Q: The target is a DUF982 domain-containing protein from Rhizobium, possibly just one domain: MSAIGWLVVLVERNQAVYIIASAEDALDLLFSDWPVNSGLPFILAMEACGGAATGAVTEEEAQFAFLAAAMDARVPFDFPK

The starting binder is a nanobody, numbered sequentially: QVQLVETGGGLVQAGGSLRLSCAASGNISDANALGWYRQAPGKQRELVAAIVKDDRALYADSVQGRFTISRDNAKNAVYLQMNSLTPEDTAVYFCNARFVFSLIELDWADYWGQGTQVTVSS

Predicted structure:
């Protein structure tokens, strides 16, 4: 399910491709299979994606934070064709 | 190969505006993400704004409503319009282009400019 304001992103981790269609999907990936577990971009992404899941933060803000964390951690992402 | 060159930085009074330009030597129309980052002295480089799929723009909370990222594919350029500047916006600003040729084969590249200094005085 794609949340309103969230652009679907394809993310590669450990030779698997994840479909990230919401802040909940992003939070699950950050929590389970991220190459780092510290640093400001990672922490902000965890907080923003968690906040979006509860409605405290917009999906757009959470998506920005997630993409910033992916850039920082050198995690490649693409978009569906 | 893509080379990026930023221009438009300088000294400006608080409340003022600047427009940054990023000229690319190679074609950026197929970039997966085009972005502006900044790095203040003693701080990590942070993403400020990005254009992603379908020209959708995303902004850091700290600049939302004040900054606008845009691009001109005919001029092969990316811009950052910065309004209502404060001293906290003082940083070196970098242009970035990210290409993903194959996600599964991990065939992707980041290209960075050299940066342009923006200084906002109070």
């Amino acid at each position: 399910m794609s949340a309103i304001g969230w652009l679907v992103v394809l993310v590669e981790r450990n030779q698997a491709v994840y479909i990230i269609a919401s802040a909940e999907d992003a939070l699950d990936l950050l929590f389970s299979d991220w190459p780092v577990n510290s640093g400001l971009p990672f922490i902000l992404a965890m907080e923003a994606c968690g906040g979006a899941a509860t409605g405290a933060v917009t999906e757009e803000e959470a998506q920005f934070a997630f993409l910033a964390a992916a850039m920082d951690a050198r995690v490649p992402f693409d978009f569906p064709k | 190969q893509v080379q990026l060159v930023e221009t438009g930085g300088g000294l400006v009074q608080a409340g003022g505006s600047l427009r940054l330009s990023c000229a690319a030597s190679g074609n950026i129309s197929d970039a997966n993400a085009l972005g502006w980052y900044r790095q203040a002295p003693g701080k990590q480089r942070e993403l400020v704004a990005a254009i992603v799929k379908d020209d959708r723009a995303l902004y850091a909370d700290s600049v939302q409503g004040r900054f606008t990222i845009s691009r001109d594919n005919a001029k092969n350029a990316v811009y950052l319009q910065m309004n209502s500047l404060t001293p906290e916006d003082t940083a070196v600003y970098f242009c970035n282009a990210r290409f993903v040729f194959s996600l599964i084969e991990l065939d992707w590249a980041d290209y960075w400019g050299q940066g342009t200094q923006v200084t906002v005085s109070s």

Where do they meet?

A: The binder's framework and CDR2 face a target helix carrying Phe64, Leu67 and Met71, while its CDR loops cover the target loop from Arg74 to Phe79. CDR3 also reaches target strand residues Leu10, Glu12 and Val17. All structures and binding effects here are computed, not measured.

Q: Each mutant alters the best binder so far, the parent. What does Lys53Leu/Leu58Tyr do?

A: It is predicted to impair binding severely. In CDR2, Lys53 lies against target Phe79 and hydrogen-bonds to the Pro80 backbone, while Leu58 grazes the helix. The mutant cannot be placed reliably, so its contacts offer no explanation.

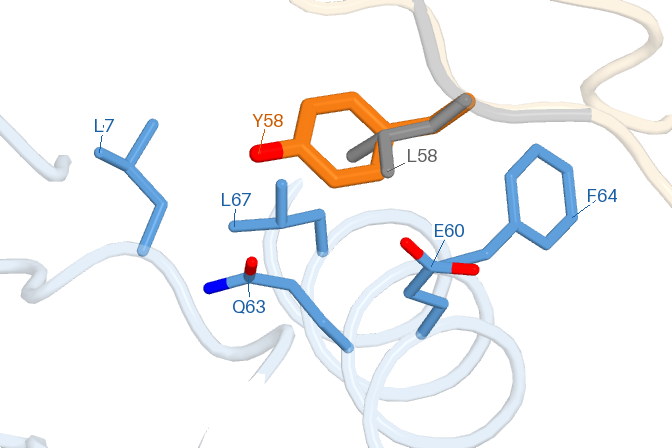
Leu58Tyr, overlaid on the parent's pose, shows the old side chain gray, the new orange, and target residues including Phe64 and Leu67 blue. These views use one predicted model apiece and draw its polar contacts as dashes; the text counts only contacts that most of the models share.

Q: And Arg98Leu/Leu106Gly, in CDR3?

A: This scores above the parent and replaces it. Leu98 keeps arginine's contact with target Phe77 but gives up its hydrogen bond to the Val75 backbone; Gly106 lets go of target Glu12. Removing a charge from a greasy patch may help, though neither swap is tested alone.

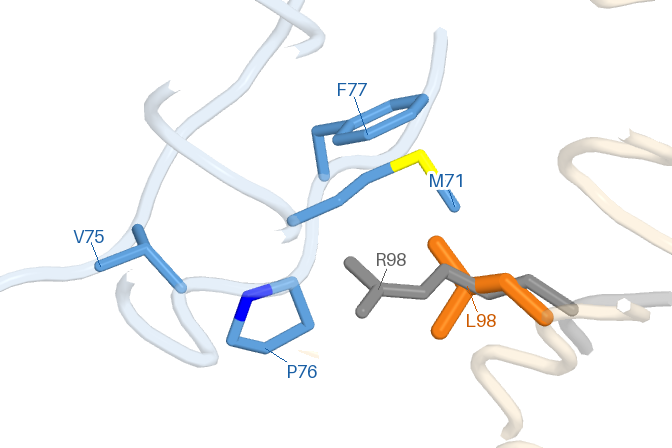
Arg98Leu is shown with target Met71, Val75 and Phe77.

Q: What about Val52Trp/Val100Phe?

A: The pair is expected to hurt badly. Trp52 trades target Leu7 for Leu67 and Phe77, and Phe100 moves from target Asp78 to Val75, Pro76 and Phe77. Binder Asn32 loses its hydrogen bonds to that loop, perhaps displaced by the added bulk.

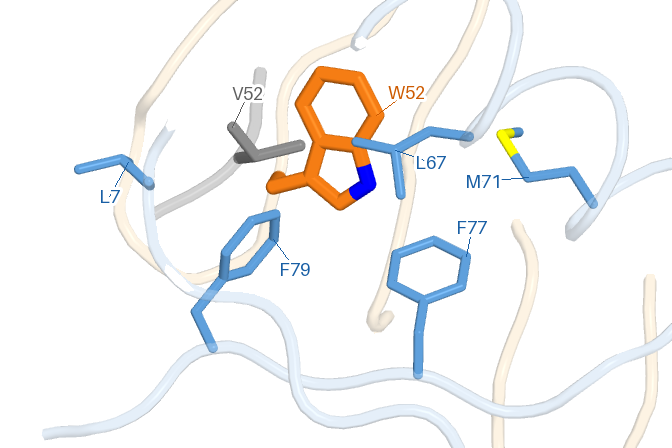
Val52Trp is shown with target Leu7, Leu67, Phe77 and Phe79.

Q: How does Leu58Asn/Tyr59His fare?

A: It scores far below the parent. Asn58 sits closer against target Phe64 than leucine does, while position 59 only skims it either way. A polar amide may suit that ring poorly, but the contacts explain little.

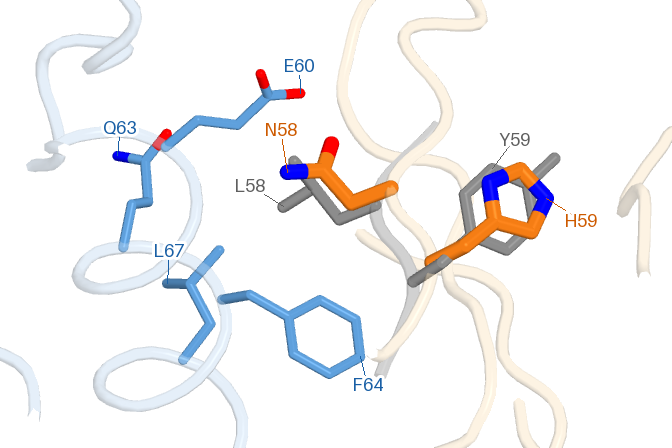
Leu58Asn/Tyr59His is shown with target Gln63, Phe64 and Leu67.

Q: And Leu103Phe?

A: A large loss in binding is predicted. Leu103, in CDR3, bridges the target's strand and Pro76. Phenylalanine leaves target Leu10 and Glu12 for Phe77 and Asp78, and binder Val100 loses Asp78, suggesting that the ring crowds its neighbor.

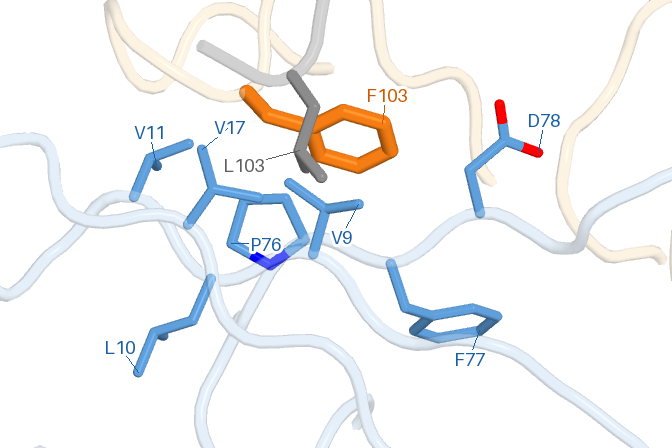
Leu103Phe is shown with target Leu10, Val11, Pro76 and Phe77.

Q: What does Val52Ile do?

A: It is predicted to improve binding and becomes the parent. Isoleucine keeps valine's contacts with target Leu7 and Phe79 and also reaches Leu67. The extra carbon probably fills hydrophobic space.

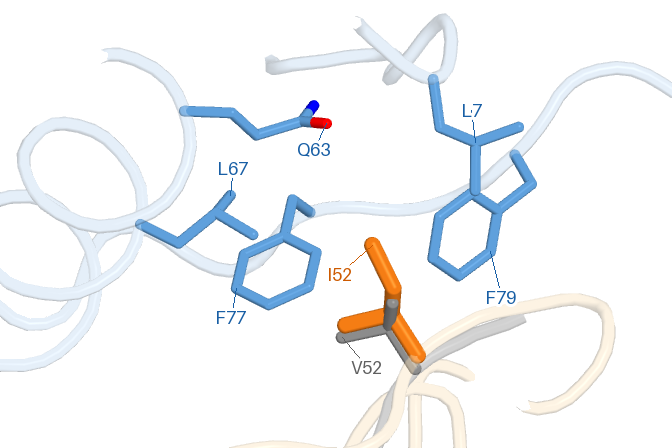
Val52Ile is shown with target Leu7, Leu67 and Phe79.

Q: And Val100Leu?

A: That is expected to hurt. Either side chain rests against target Asp78, but with leucine, binder Asn32 loses its hydrogen bond to Asp78 and binder Leu98 loses target Met71. The longer chain seems to unsettle nearby contacts.

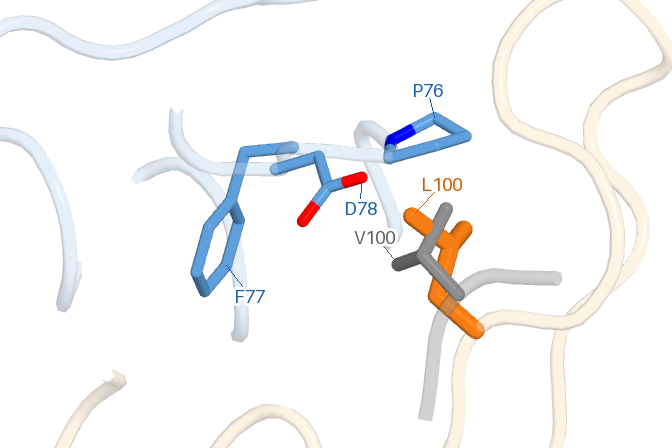
Val100Leu is shown with target Pro76, Phe77 and Asp78.

Q: What about Leu58His/Leu103His/Trp108Tyr?

A: It scores far below the parent. His58 adds target Leu67 to Phe64, but His103 retains only target Val11, Tyr108 loses target Pro76, and the whole binder shifts. A loosened CDR3 is a plausible cause, though the swaps cannot be separated.

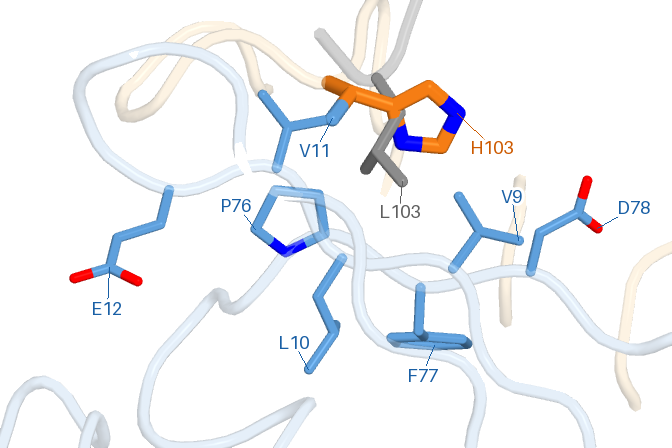
Leu103His is shown with target Leu10, Val11, Glu12 and Pro76.

Q: How does Ile104Lys fare?

A: The prediction is impaired binding. Ile104, in CDR3, leans on target Gln15 and Val17, whereas lysine finds no lasting partner. A flexible, charged chain probably prefers water to this surface.

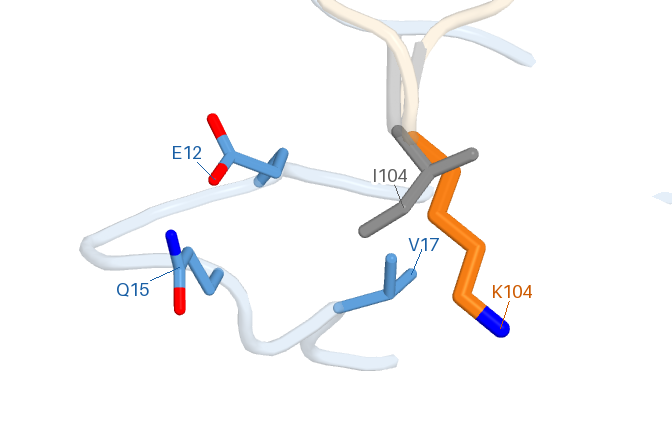
Ile104Lys is shown with target Glu12, Gln15 and Val17.

Q: And Leu98Glu/Val100Thr?

A: This scores below the parent. Thr100 adds a hydrogen bond to the target's Phe77 backbone, but Glu98 largely withdraws from target Met71 and Phe77, and binder Asn32 loses its bond to Asp78. As with arginine, charge may be unwelcome at 98.

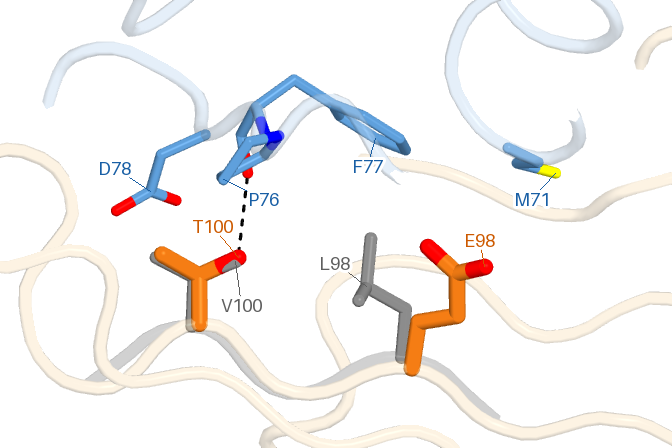
Leu98Glu/Val100Thr is shown with target Met71, Phe77 and Asp78.

Q: What does Leu58Ile/Tyr59Phe do?

A: It is expected to hurt. Both positions meet target Phe64 much as before, but binder Ile52 loses target Leu67 and binder Leu98 loses Met71. New framework contacts apparently do not compensate.

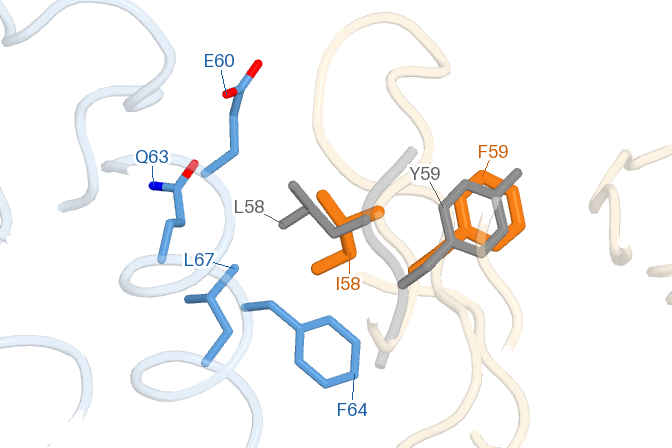
Leu58Ile/Tyr59Phe is shown with target Gln63, Phe64 and Leu67.

Q: What about Lys53Gly?

A: It scores above the parent and is carried forward. Glycine gives up lysine's hydrogen bond to target Pro80 and most of its contact with Leu7 and Phe79. However, binder Ile52 gains target Phe77 and binder Leu58 gains Gln63, so CDR2 may settle better without the side chain.

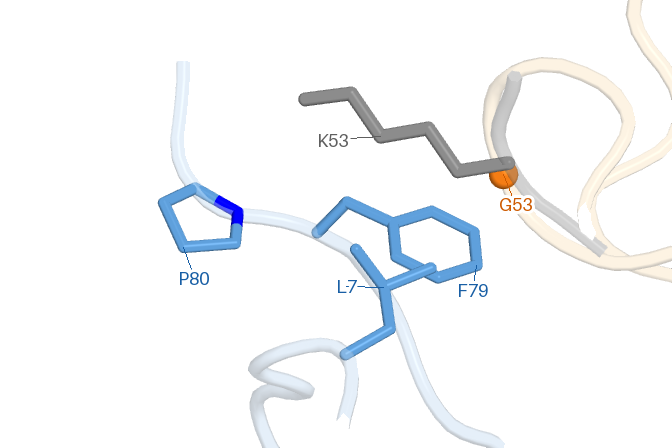
Lys53Gly is shown with target Leu7, Phe79 and Pro80.

Q: And Phe99Leu?

A: Predicted binding is essentially unchanged, and the parent stays. Neither side chain at this CDR3 position makes sustained contact with the target.

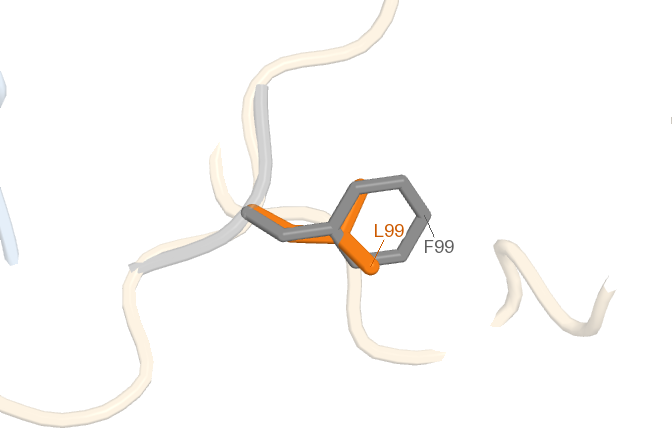
Phe99Leu is shown with no target residue near enough to draw.

Q: How does Val100Leu fare on this parent?

A: Here it is expected to hurt badly. Position 100 still meets target Asp78, but binder Leu98 again loses target Met71, and binder Ile52 loses Phe77. The recurrence suggests that valine's compact shape matters.

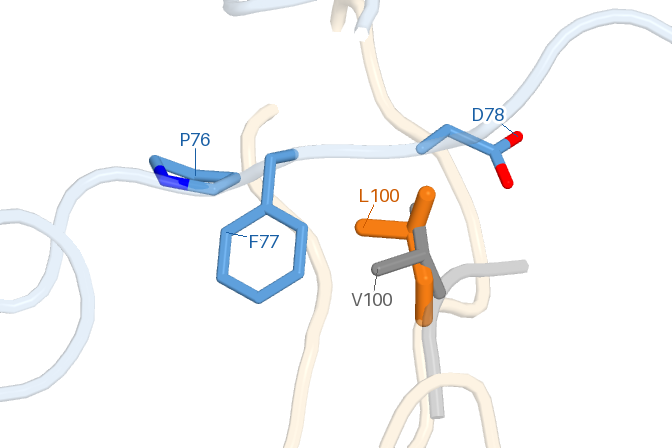
Val100Leu is shown with target Pro76, Phe77 and Asp78.

Q: What about Gly53Tyr/Asn96Val?

A: It is predicted to impair binding sharply. Tyr53 restores contact with target Leu7 and Phe79, while position 96, in CDR3, still only brushes target Met71. Binder Asn32 loses Phe79 and its bond to the Phe77 backbone, and binder Ile52 loses Phe77. Bulk at 53 may be responsible, though Val96 could contribute.

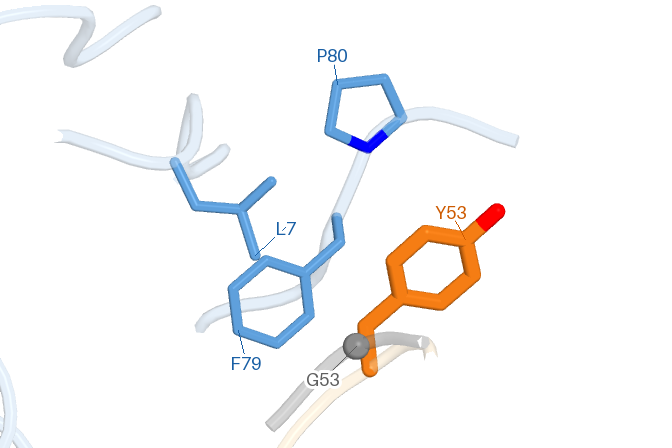
Gly53Tyr is shown with target Leu7, Phe79 and Pro80.

Q: And Ala33Phe/Leu58Phe/Asn96Ser?

A: This mutant is expected to help and becomes the parent. In CDR1, Phe33 adds target Met71 to alanine's contact with Phe77. Phe58 keeps target Glu60, Gln63 and Phe64 and adds Leu67, while Ser96 stays peripheral. The rings plausibly cover more hydrophobic surface, but no single swap can take the credit.

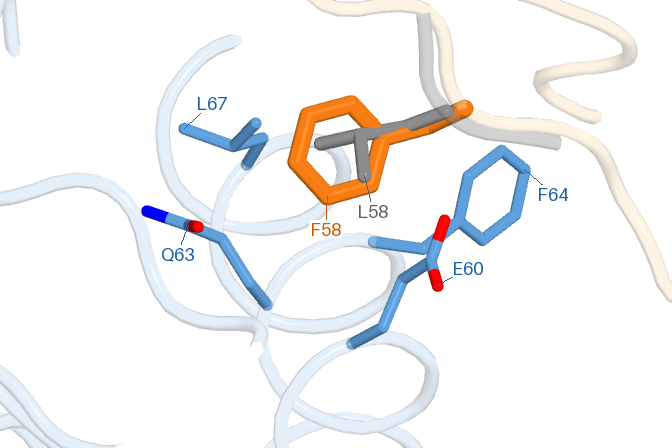
Leu58Phe is shown with target Glu60, Gln63, Phe64 and Leu67.

Q: What does Tyr59Phe do alone?

A: It scores level with the parent and is not kept. Either ring only skims target Phe64, so the hydroxyl seems dispensable. That points to Ile58 in the earlier Leu58Ile/Tyr59Phe loss, although the parent differs.

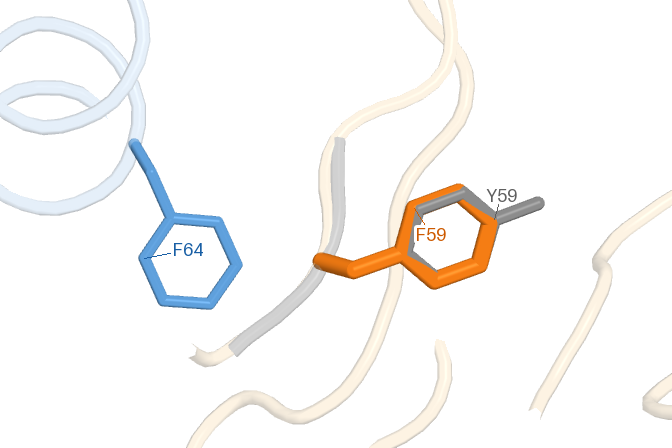
Tyr59Phe is shown with target Phe64.

Q: And Trp108Tyr alone?

A: It scores far below the parent. Trp108, in CDR3, lies across target Arg74 and Pro76. Tyrosine keeps Pro76 but exchanges packing against Arg74 for a hydrogen bond to its backbone, probably a poor substitute for tryptophan's broad face.

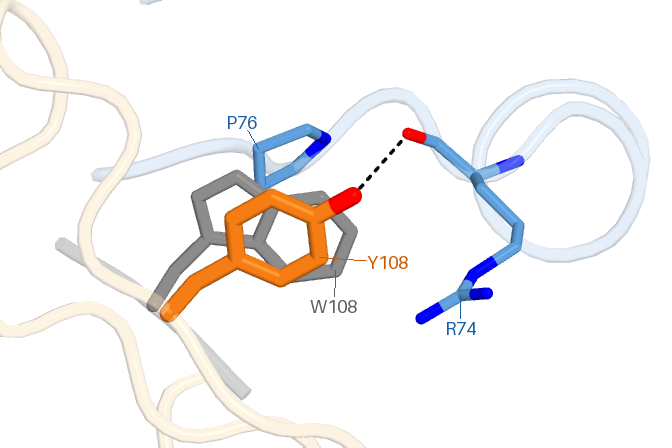
Trp108Tyr is shown with target Arg74 and Pro76.

Q: Which design is best overall?

A: The one carrying Ala33Phe/Val52Ile/Lys53Gly/Leu58Phe/Asn96Ser/Arg98Leu/Leu106Gly, which scores far above the start and has a confidently predicted interface: QVQLVETGGGLVQAGGSLRLSCAASGNISDANFLGWYRQAPGKQRELVAAIIGDDRAFYADSVQGRFTISRDNAKNAVYLQMNSLTPEDTAVYFCSALFVFSLIEGDWADYWGQGTQVTVSS

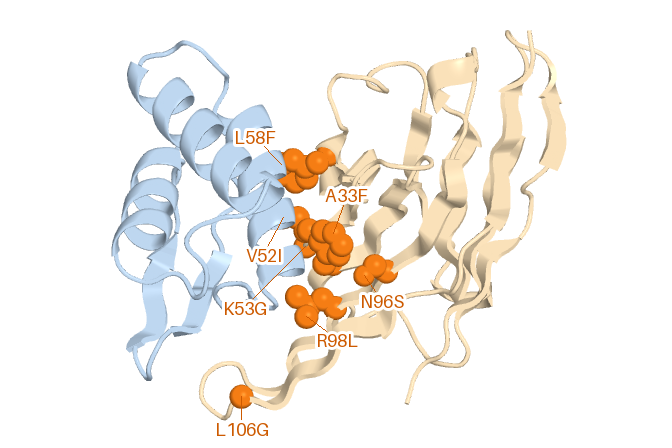
The final complex shows the target pale blue, the binder pale orange, and side chains that differ from the start as orange spheres.

Q: What does this target want from a binder?

A: The predictions favor hydrophobic cover over target Leu7, Phe64, Leu67, Met71, Phe77 and Phe79. Binder Ile52 supplies it, with glycine beside it at 53, as do Phe33, Phe58 and Leu98, though those three are supported only in combination with other swaps. CDR3 does best with compact Val100 against target Asp78, Leu103 between the target's strand and loop, Ile104 on target Val17, and Trp108 across target Arg74 and Pro76. Binder Asn32's hydrogen bonds to the target loop look worth preserving, since several losing mutants break them.

The predictions disfavor extra bulk at binder positions 100 and 103, lysine at 104 and tyrosine at 108. Less certainly, they argue against charge at 98, large side chains at 53 and polar ones at 58. Fit appears to matter more than an added hydrogen bond.